Scientist: The target is a bacterial glutamine cyclotransferase: MLMPSVASTQARPATAASTAARAPMAGVTVVARYPHDATAFTEGLIWHDGALYESVGREGQSDVRRVRLADGKVERRGTIPPAQFGEGLAAWRNELISLTWHDGIAHRWNAKTLKRHGQSRFVSEGWGLTSDGHALIQSDGTATLRFLDPMTLKVRRQVSVTLNGRPLDQINELEWVDGAILANVWHQPFLVRIDPASGRVTRIIDLRPLVAEIGARDPEAVANGIAYDAAKKRLFVTGKLWPTVFEIRLNDR

The starting nanobody, numbered sequentially along its chain, is: EVQLVESGGGLVQTGGSLRLSCTASGSISSFYMMGWYRQVPGTQYELVAGIYSSGRTNYEDSVKGRFTISRDNAKNTLYLQMNSLKPEDTGMYYCAGWRFKHFISSWGQGTQVTVSS

Modelled complex:
Amino acid sequence: MLMPSVASTQARPATAASTAARAPMAGVTVVARYPHDATAFTEGLIWHDGALYESVGREGQSDVRRVRLADGKVERRGTIPPAQFGEGLAAWRNELISLTWHDGIAHRWNAKTLKRHGQSRFVSEGWGLTSDGHALIQSDGTATLRFLDPMTLKVRRQVSVTLNGRPLDQINELEWVDGAILANVWHQPFLVRIDPASGRVTRIIDLRPLVAEIGARDPEAVANGIAYDAAKKRLFVTGKLWPTVFEIRLNDR
Amino acid sequence: EVQLVESGGGLVQTGGSLRLSCTASGSISSFYMMGWYRQVPGTQYELVAGIYSSGRTNYEDSVKGRFTISRDNAKNTLYLQMNSLKPEDTGMYYCAGWRFKHFISSWGQGTQVTVSS
């Protein structure tokens, strides 16, 4: 003898957002390969005003440089104080802005001459830097991205980066690409695409084939550095101590 | 300088388990990250598992669900529990520690893991 119980069946099953809404993975296609200074400890990479610029780290070796894409020649460079460690790089109008790792100092550069002409202070560690055209965007190795006033570097707002509903820390080099943030994750062979409003990862980009091609024996030769030529829709990636800059296309399908 | 020494490697059949240990000569609580690399000689190092100072862990896709990284700060020891072992897990396993973002500050000599068919 069974009595049917009246159960509330109205609740639509919540999609288990952590399983049903997993960020999709995409591969890449290599469009071209360009020489890269294999001694460069790449901490920032940008395409600005028709040219490739790079911030290079390590004590006593840190600089900001203009790089000729075709052959990797360093056309111009400027150094920072030798006790500082150069990090992320972004452009703002006629300036480049580069972070330092620990010093809370960002250097401001004339973009054409690569002469330092000022500095600003910022909070936390300096890892990646990019711009959405309204703010600078800073990573510090945590899950936090900070949106900064480009002139004062004061924090306007921040977001927490999440992958499949969980915080994703170790966010490293950054690049603004068509309304989204692409990021390296420290010591991971992937990029992530981040929605700047929510901080949600919307795509994982698989760089494992590129890492395998480099075949570096130095464990610190990790993928790092993303530049985007918006005018020609060209995406460039490289890594610390890599001999190659890759031009890639994302396999979005 | 903190020294790292791995142990627990050996020969095991497919489907078996091993637990690797990495004992440090000093405190591991100050490391930004610790991790396990593996390498077949003549190939690149592969980061198999990492554990950050926040406690967040990360795994290479081919080991996810089978391997578990953990640490015991009181014993200054890092562990890798390896279950459901496969022949492609064969390699030399290294423990590494980062006191700073930019370089491995401590690196062990490795322990061999061999998984027979």

Colleague: Every structure and binding outcome here is computed rather than measured.

Scientist: What happens with R56S in the binder's CDR2 and W98L in its CDR3?

Colleague: Predicted binding is greatly reduced. Binder Arg56 originally makes a salt bridge and a backbone hydrogen bond with target Asp169, while binder Trp98 lies against target Trp186 and His187. The smaller replacements probably give up both charge pairing and aromatic surface, but the variant cannot be placed reliably.

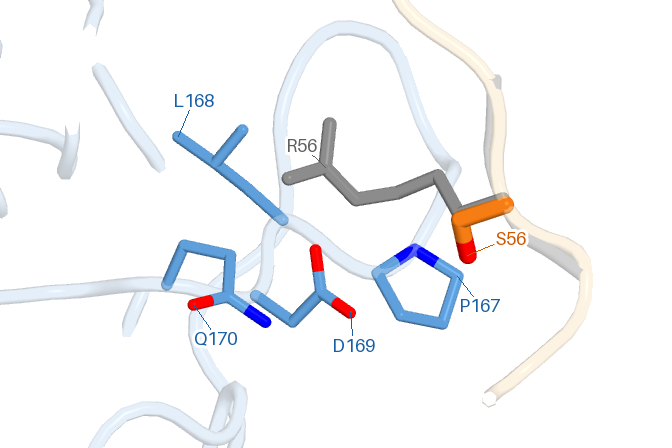
R56S on the earlier pose near target Asp169 and Gln170, with the old side chain gray, the new one orange and target residues blue. The close-ups each come from a single predicted structure, whose polar contacts are dashed; a bond that most other predictions lack is treated as absent in the text.

Scientist: And R56Y alone?

Colleague: It scores below the starting design. Its pose is uncertain, but tyrosine has no positive charge to pair with target Asp169, which may explain the loss.

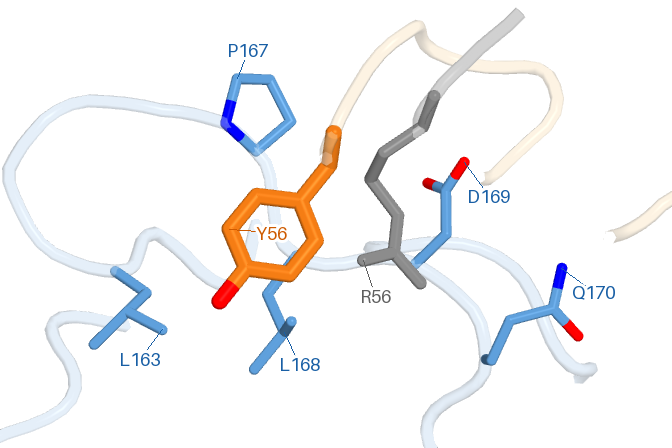
R56Y beside target Pro167, Leu168 and Asp169.

Scientist: How about S54E with N58K, both in CDR2?

Colleague: That pair is predicted to bind far more weakly. In the starting design, binder Ser54 hydrogen-bonds to target Asp169, and binder Asn58 only grazes target Gln188. Glutamate could repel the aspartate, although no dependable pose shows this and neither substitution is isolated.

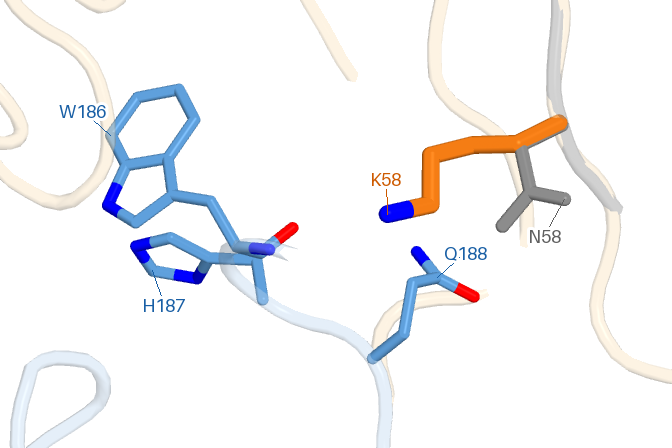
N58K on the earlier pose, with target Trp186, His187 and Gln188.

Scientist: What does Y32R do in CDR1?

Colleague: Predicted binding is greatly improved, and this becomes the running best. Binder Tyr32 offers a hydrogen bond to target Glu125. Arginine makes a salt bridge there and also rests against target Trp127 and Trp186. Its long side chain and flat, charged tip seem well suited to an acid with aromatic neighbours.

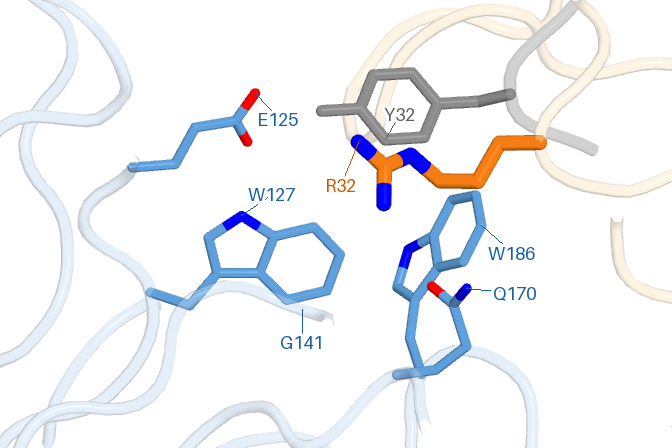
Y32R among target Glu125, Trp127 and Trp186.

Scientist: Keeping Arg32, what comes of N58I in CDR2 and F100G in CDR3?

Colleague: The variant scores far above the running best, so both are kept. Binder Ile58 still lies against target Gln188, without asparagine's hydrogen bond, while Gly100 gives up most of phenylalanine's contact with target Trp101. Elsewhere, binder Arg56 and His102 gain hydrogen bonds to target Gln188 and Glu59, respectively, though other bonds disappear. Glycine may let the loop settle differently, but the credit belongs to the pair.

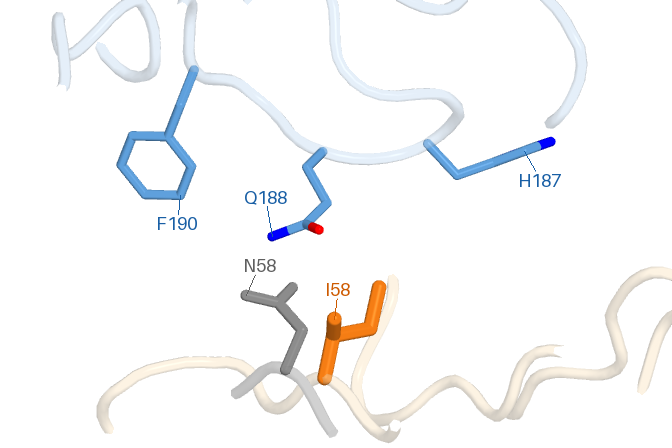
N58I near target His187, Gln188 and Phe190.

Scientist: What about K101R and F103L in CDR3?

Colleague: Predicted binding is improved, and both carry forward. Binder Arg101 retains lysine's salt bridges to target Glu43 and Glu87 and its contact with target Trp101 and Trp127. It adds contact with target Phe85 and a hydrogen bond to Asn172. Binder Leu103 covers target Pro219 and Glu220 as phenylalanine does. Arginine's broader tip may fit this acidic, aromatic site better, though the trial does not isolate it.

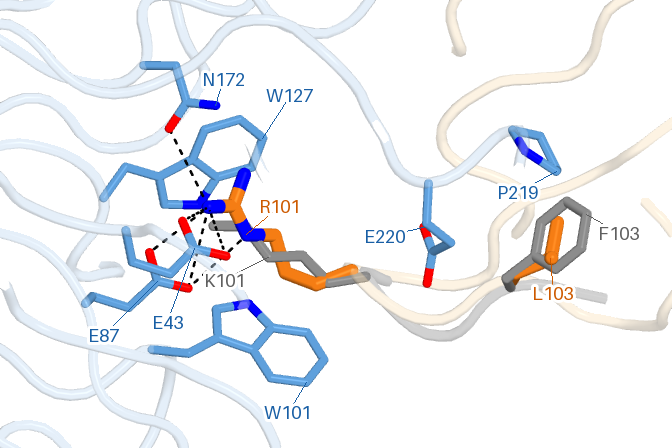
K101R and F103L with target Glu43, Glu87, Asn172, Pro219 and Glu220.

Scientist: Back in CDR2, how does S54Y fare?

Colleague: It is expected to reduce affinity sharply. Tyrosine preserves serine's hydrogen bond to target Asp169 and adds packing, but binder Arg56 loses its bond to that residue's backbone, and binder His102 loses its bond to target Glu59. The bulky ring may disturb more than it contributes.

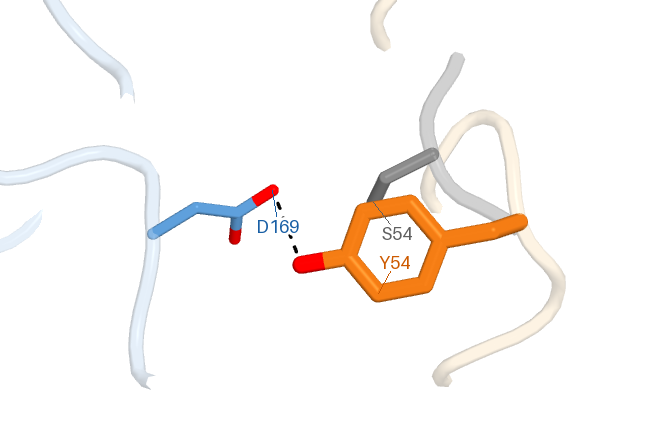
S54Y next to target Asp169.

Scientist: Suppose M33Q in CDR1 comes with L103R in CDR3?

Colleague: That scores far below the running best. Binder Met33 normally sits against target Trp186 and His187, and binder Leu103 against target Pro219 and Glu220. Polar replacements may suit these ring surfaces poorly, even with a glutamate nearby, but the new contacts are too uncertain to read.

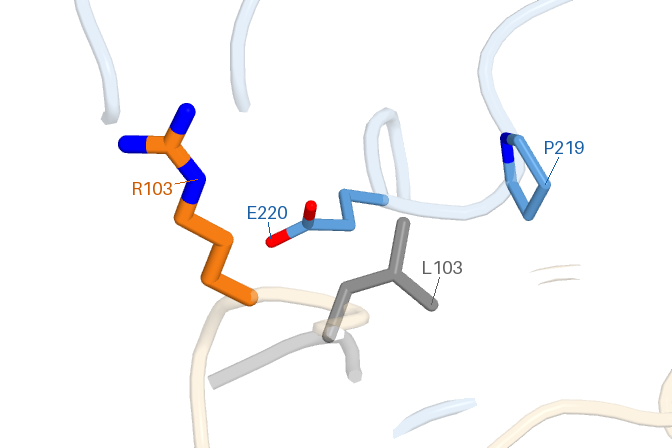
L103R beside target Pro219 and Glu220.

Scientist: What is the effect of R32W?

Colleague: Predicted binding is strongly reduced. The new tryptophan touches target Trp127 but loses arginine's salt bridge to Glu125 and its contact with Trp186. The binder shifts and makes new framework contacts. Aromatic bulk apparently cannot stand in for the charge here.

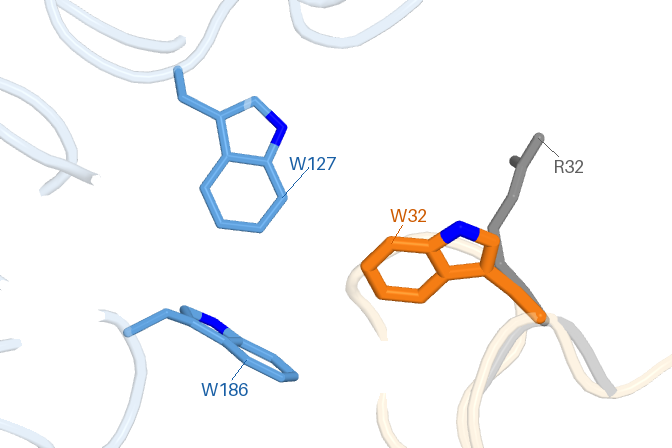
R32W near target Trp127 and Trp186, with the old binder laid onto the new pose.

Scientist: And R56S together with G100F?

Colleague: The result is predicted to bind much more weakly. Binder Phe100 regains contact with target Trp101, but Ser56 scarcely reaches target Asp169, losing arginine's bonds to that residue and to Gln188. This fits the earlier signs that binder Arg56 matters, although restoring the phenylalanine could also cost something.

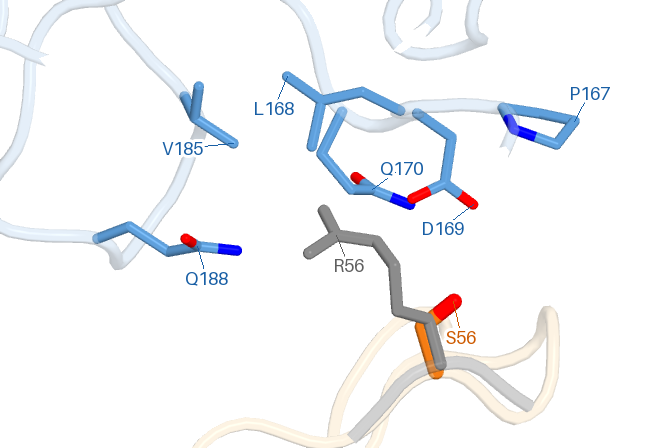
R56S with target Asp169, Gln170 and Gln188.

Scientist: How does Y52R in CDR2 compare?

Colleague: It scores far below the running best. Binder Tyr52 leans on target Gln170 and hydrogen-bonds to the backbone of Trp186. Arginine instead bonds to Gln170, the pose shifts, and binder Arg56 loses hydrogen bonds to target Asp169 and Gln188. The tyrosine may help hold CDR2 in position.

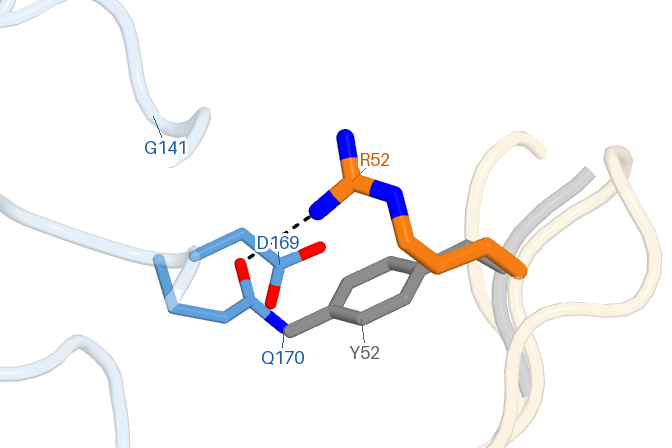
Y52R near target Gly141, Asp169 and Gln170, with the old binder overlaid on the new pose.

Scientist: What follows from R32G plus R101W?

Colleague: Predicted binding is greatly reduced. Binder Gly32 has no side chain to pair with target Glu125. The binder's new Trp101 nestles among the target's aromatic rings and hydrogen-bonds to Glu87, but cannot form arginine's salt bridges to Glu43 and Glu87. Packing seems not to compensate for removing both charges.

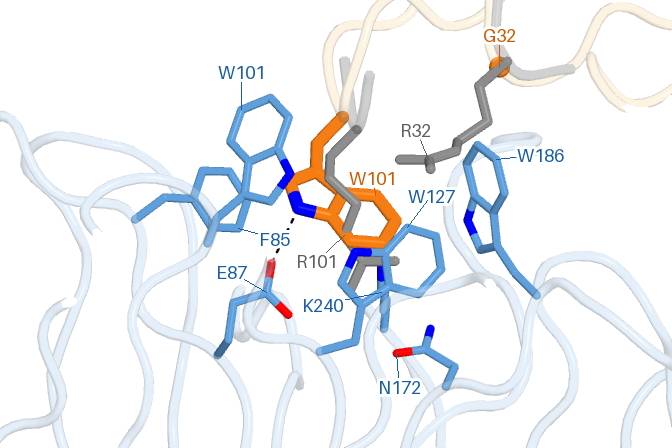
R101W and R32G with target Phe85, Glu87, Trp101, Trp127 and Trp186.

Scientist: Within CDR3, what about W98K and R101H?

Colleague: Together they are expected to reduce affinity greatly. Binder Trp98 spans target Trp186, His187 and Pro219 and hydrogen-bonds to Glu220. Lysine lacks that broad ring, while a shorter, mostly neutral histidine is unlikely to match arginine's pairing with target Glu43 and Glu87. Without a trustworthy pose, both explanations remain inferences.

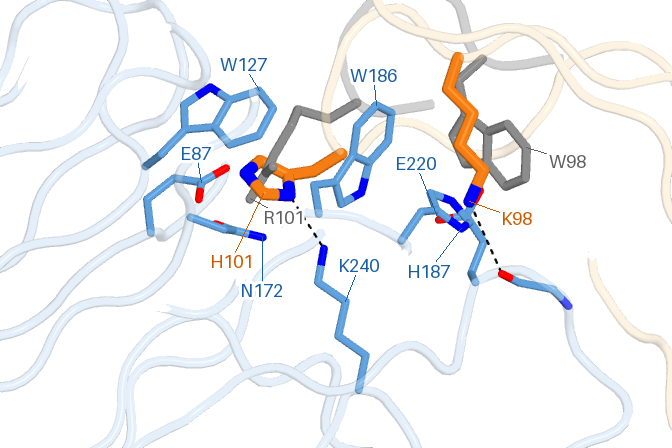
R101H and W98K with target Glu87, Trp186, His187 and Glu220.

Scientist: And if the substitutions are W98Y and L103F?

Colleague: The design is predicted to bind far more weakly. Binder Tyr98 still meets target Trp186, His187 and Glu220 but loses Pro219, while Phe103 touches the same residues as leucine. Tryptophan's larger ring may matter, but these modest contact changes do not explain so large a drop.

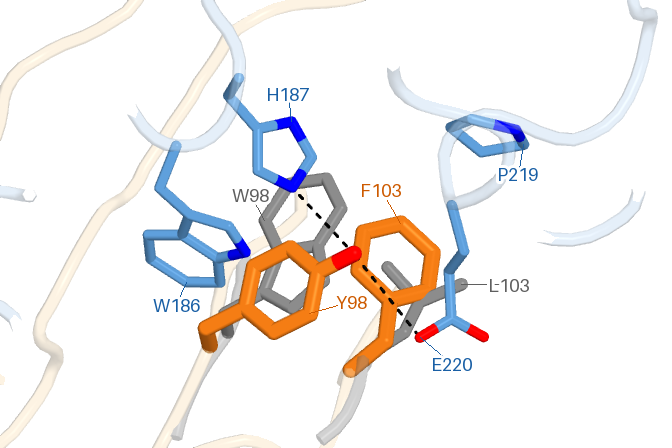
W98Y and L103F against target Trp186, His187, Pro219 and Glu220.

Scientist: What do R32N and W98D give?

Colleague: Predicted binding is sharply reduced. Binder Asn32 makes no consistent target contact, Asp98 only brushes target Trp186, and the nanobody adopts a different pose. Losing both the salt bridge to target Glu125 and a broad aromatic contact probably leaves too little to hold the earlier arrangement.

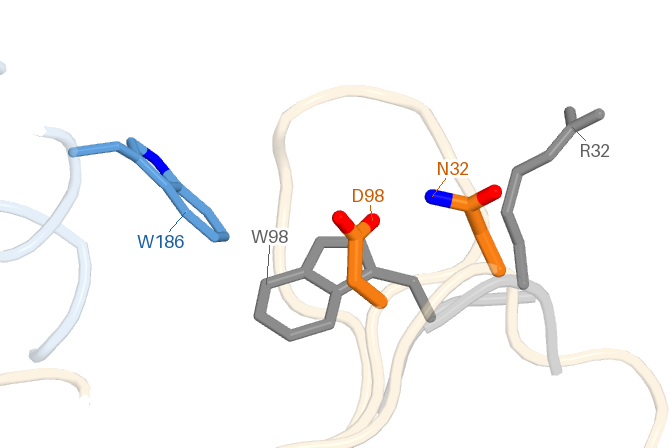
R32N and W98D near target Trp186, with the old binder superimposed on the new pose.

Scientist: How about R32Y with Y52F?

Colleague: This scores far below the running best. Binder Tyr32 hydrogen-bonds to target Glu125 in place of the salt bridge, and Phe52 lacks the hydroxyl to bond with the backbone of target Trp186. The pose shifts too. The earlier Y32R trial suggests that the reversal contributes, but the hydroxyl's own value is unresolved.

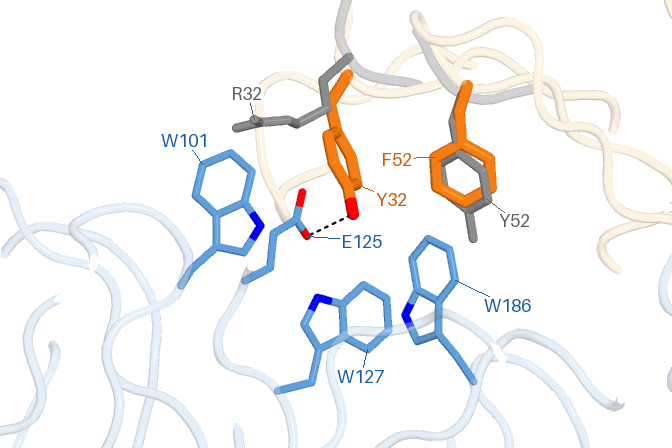
R32Y and Y52F near target Trp101, Glu125 and Trp186, with the old binder laid onto the new pose.

Scientist: What happens when Y52R accompanies R101K?

Colleague: The pair is expected to reduce affinity by a wide margin. Binder Lys101 keeps the salt bridges to target Glu43 and Glu87, and Arg52 forms one with target Asp169. However, the pose shifts, and binder Ser54 and Arg56 lose hydrogen bonds to that aspartate. The new salt bridge may come at the expense of an existing network.

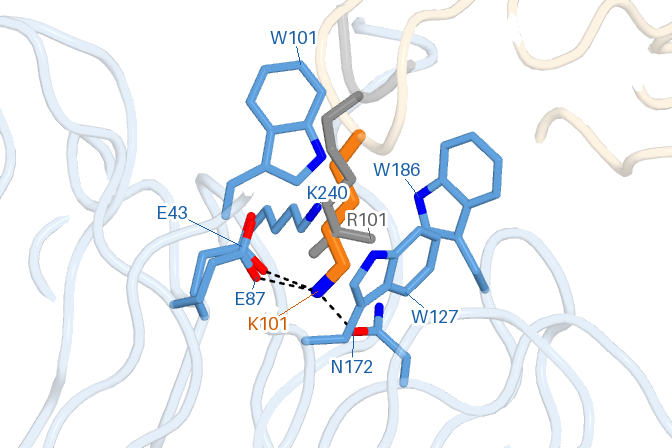
R101K among target Glu43, Glu87, Trp127 and Asn172.

Scientist: Which design is best overall?

Colleague: The one carrying Y32R, N58I, F100G, K101R and F103L. It has a confidently modelled interface and is predicted to bind far more tightly than the starting nanobody.

Its sequence is: EVQLVESGGGLVQTGGSLRLSCTASGSISSFRMMGWYRQVPGTQYELVAGIYSSGRTIYEDSVKGRFTISRDNAKNTLYLQMNSLKPEDTGMYYCAGWRGRHLISSWGQGTQVTVSS

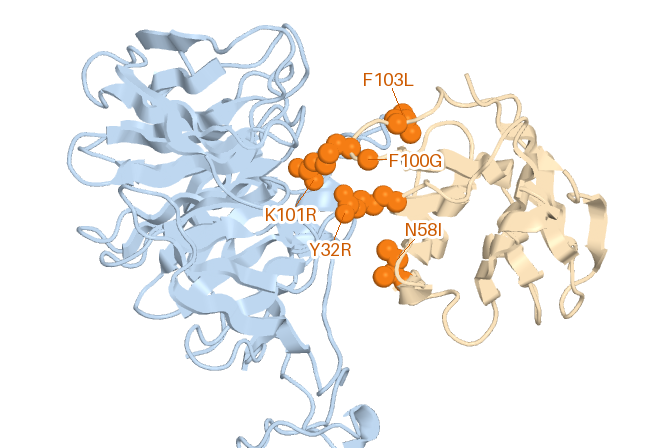
The whole final complex, with the target pale blue, the binder pale orange and side chains that differ from the start as orange spheres.

Scientist: So what does this target want from a binder?

Colleague: The predictions favor arginines placed at specific acidic sites: binder Arg32 at target Glu125, Arg56 at target Asp169, and Arg101 at target Glu43 and Glu87. Single substitutions support the first two. The preference for arginine over lysine at 101 rests on paired changes.

Around those charges, they favor binder Trp98 and Met33 against target Trp186 and His187, a small Ser54 beside target Asp169, and Tyr52 reaching the target's backbone. Binder Ile58, Gly100 and Leu103 supply nonpolar contact and perhaps loop flexibility, though like positions 33 and 98, they are never varied alone.

The predictions argue against removing the paired positive charges, putting bulk at position 54, or making changes that shrink Trp98 or turn the nonpolar contacts polar. They also disfavor adding positive charge just because an acid is near, as with arginine at 52, where neighbouring hydrogen bonds are lost.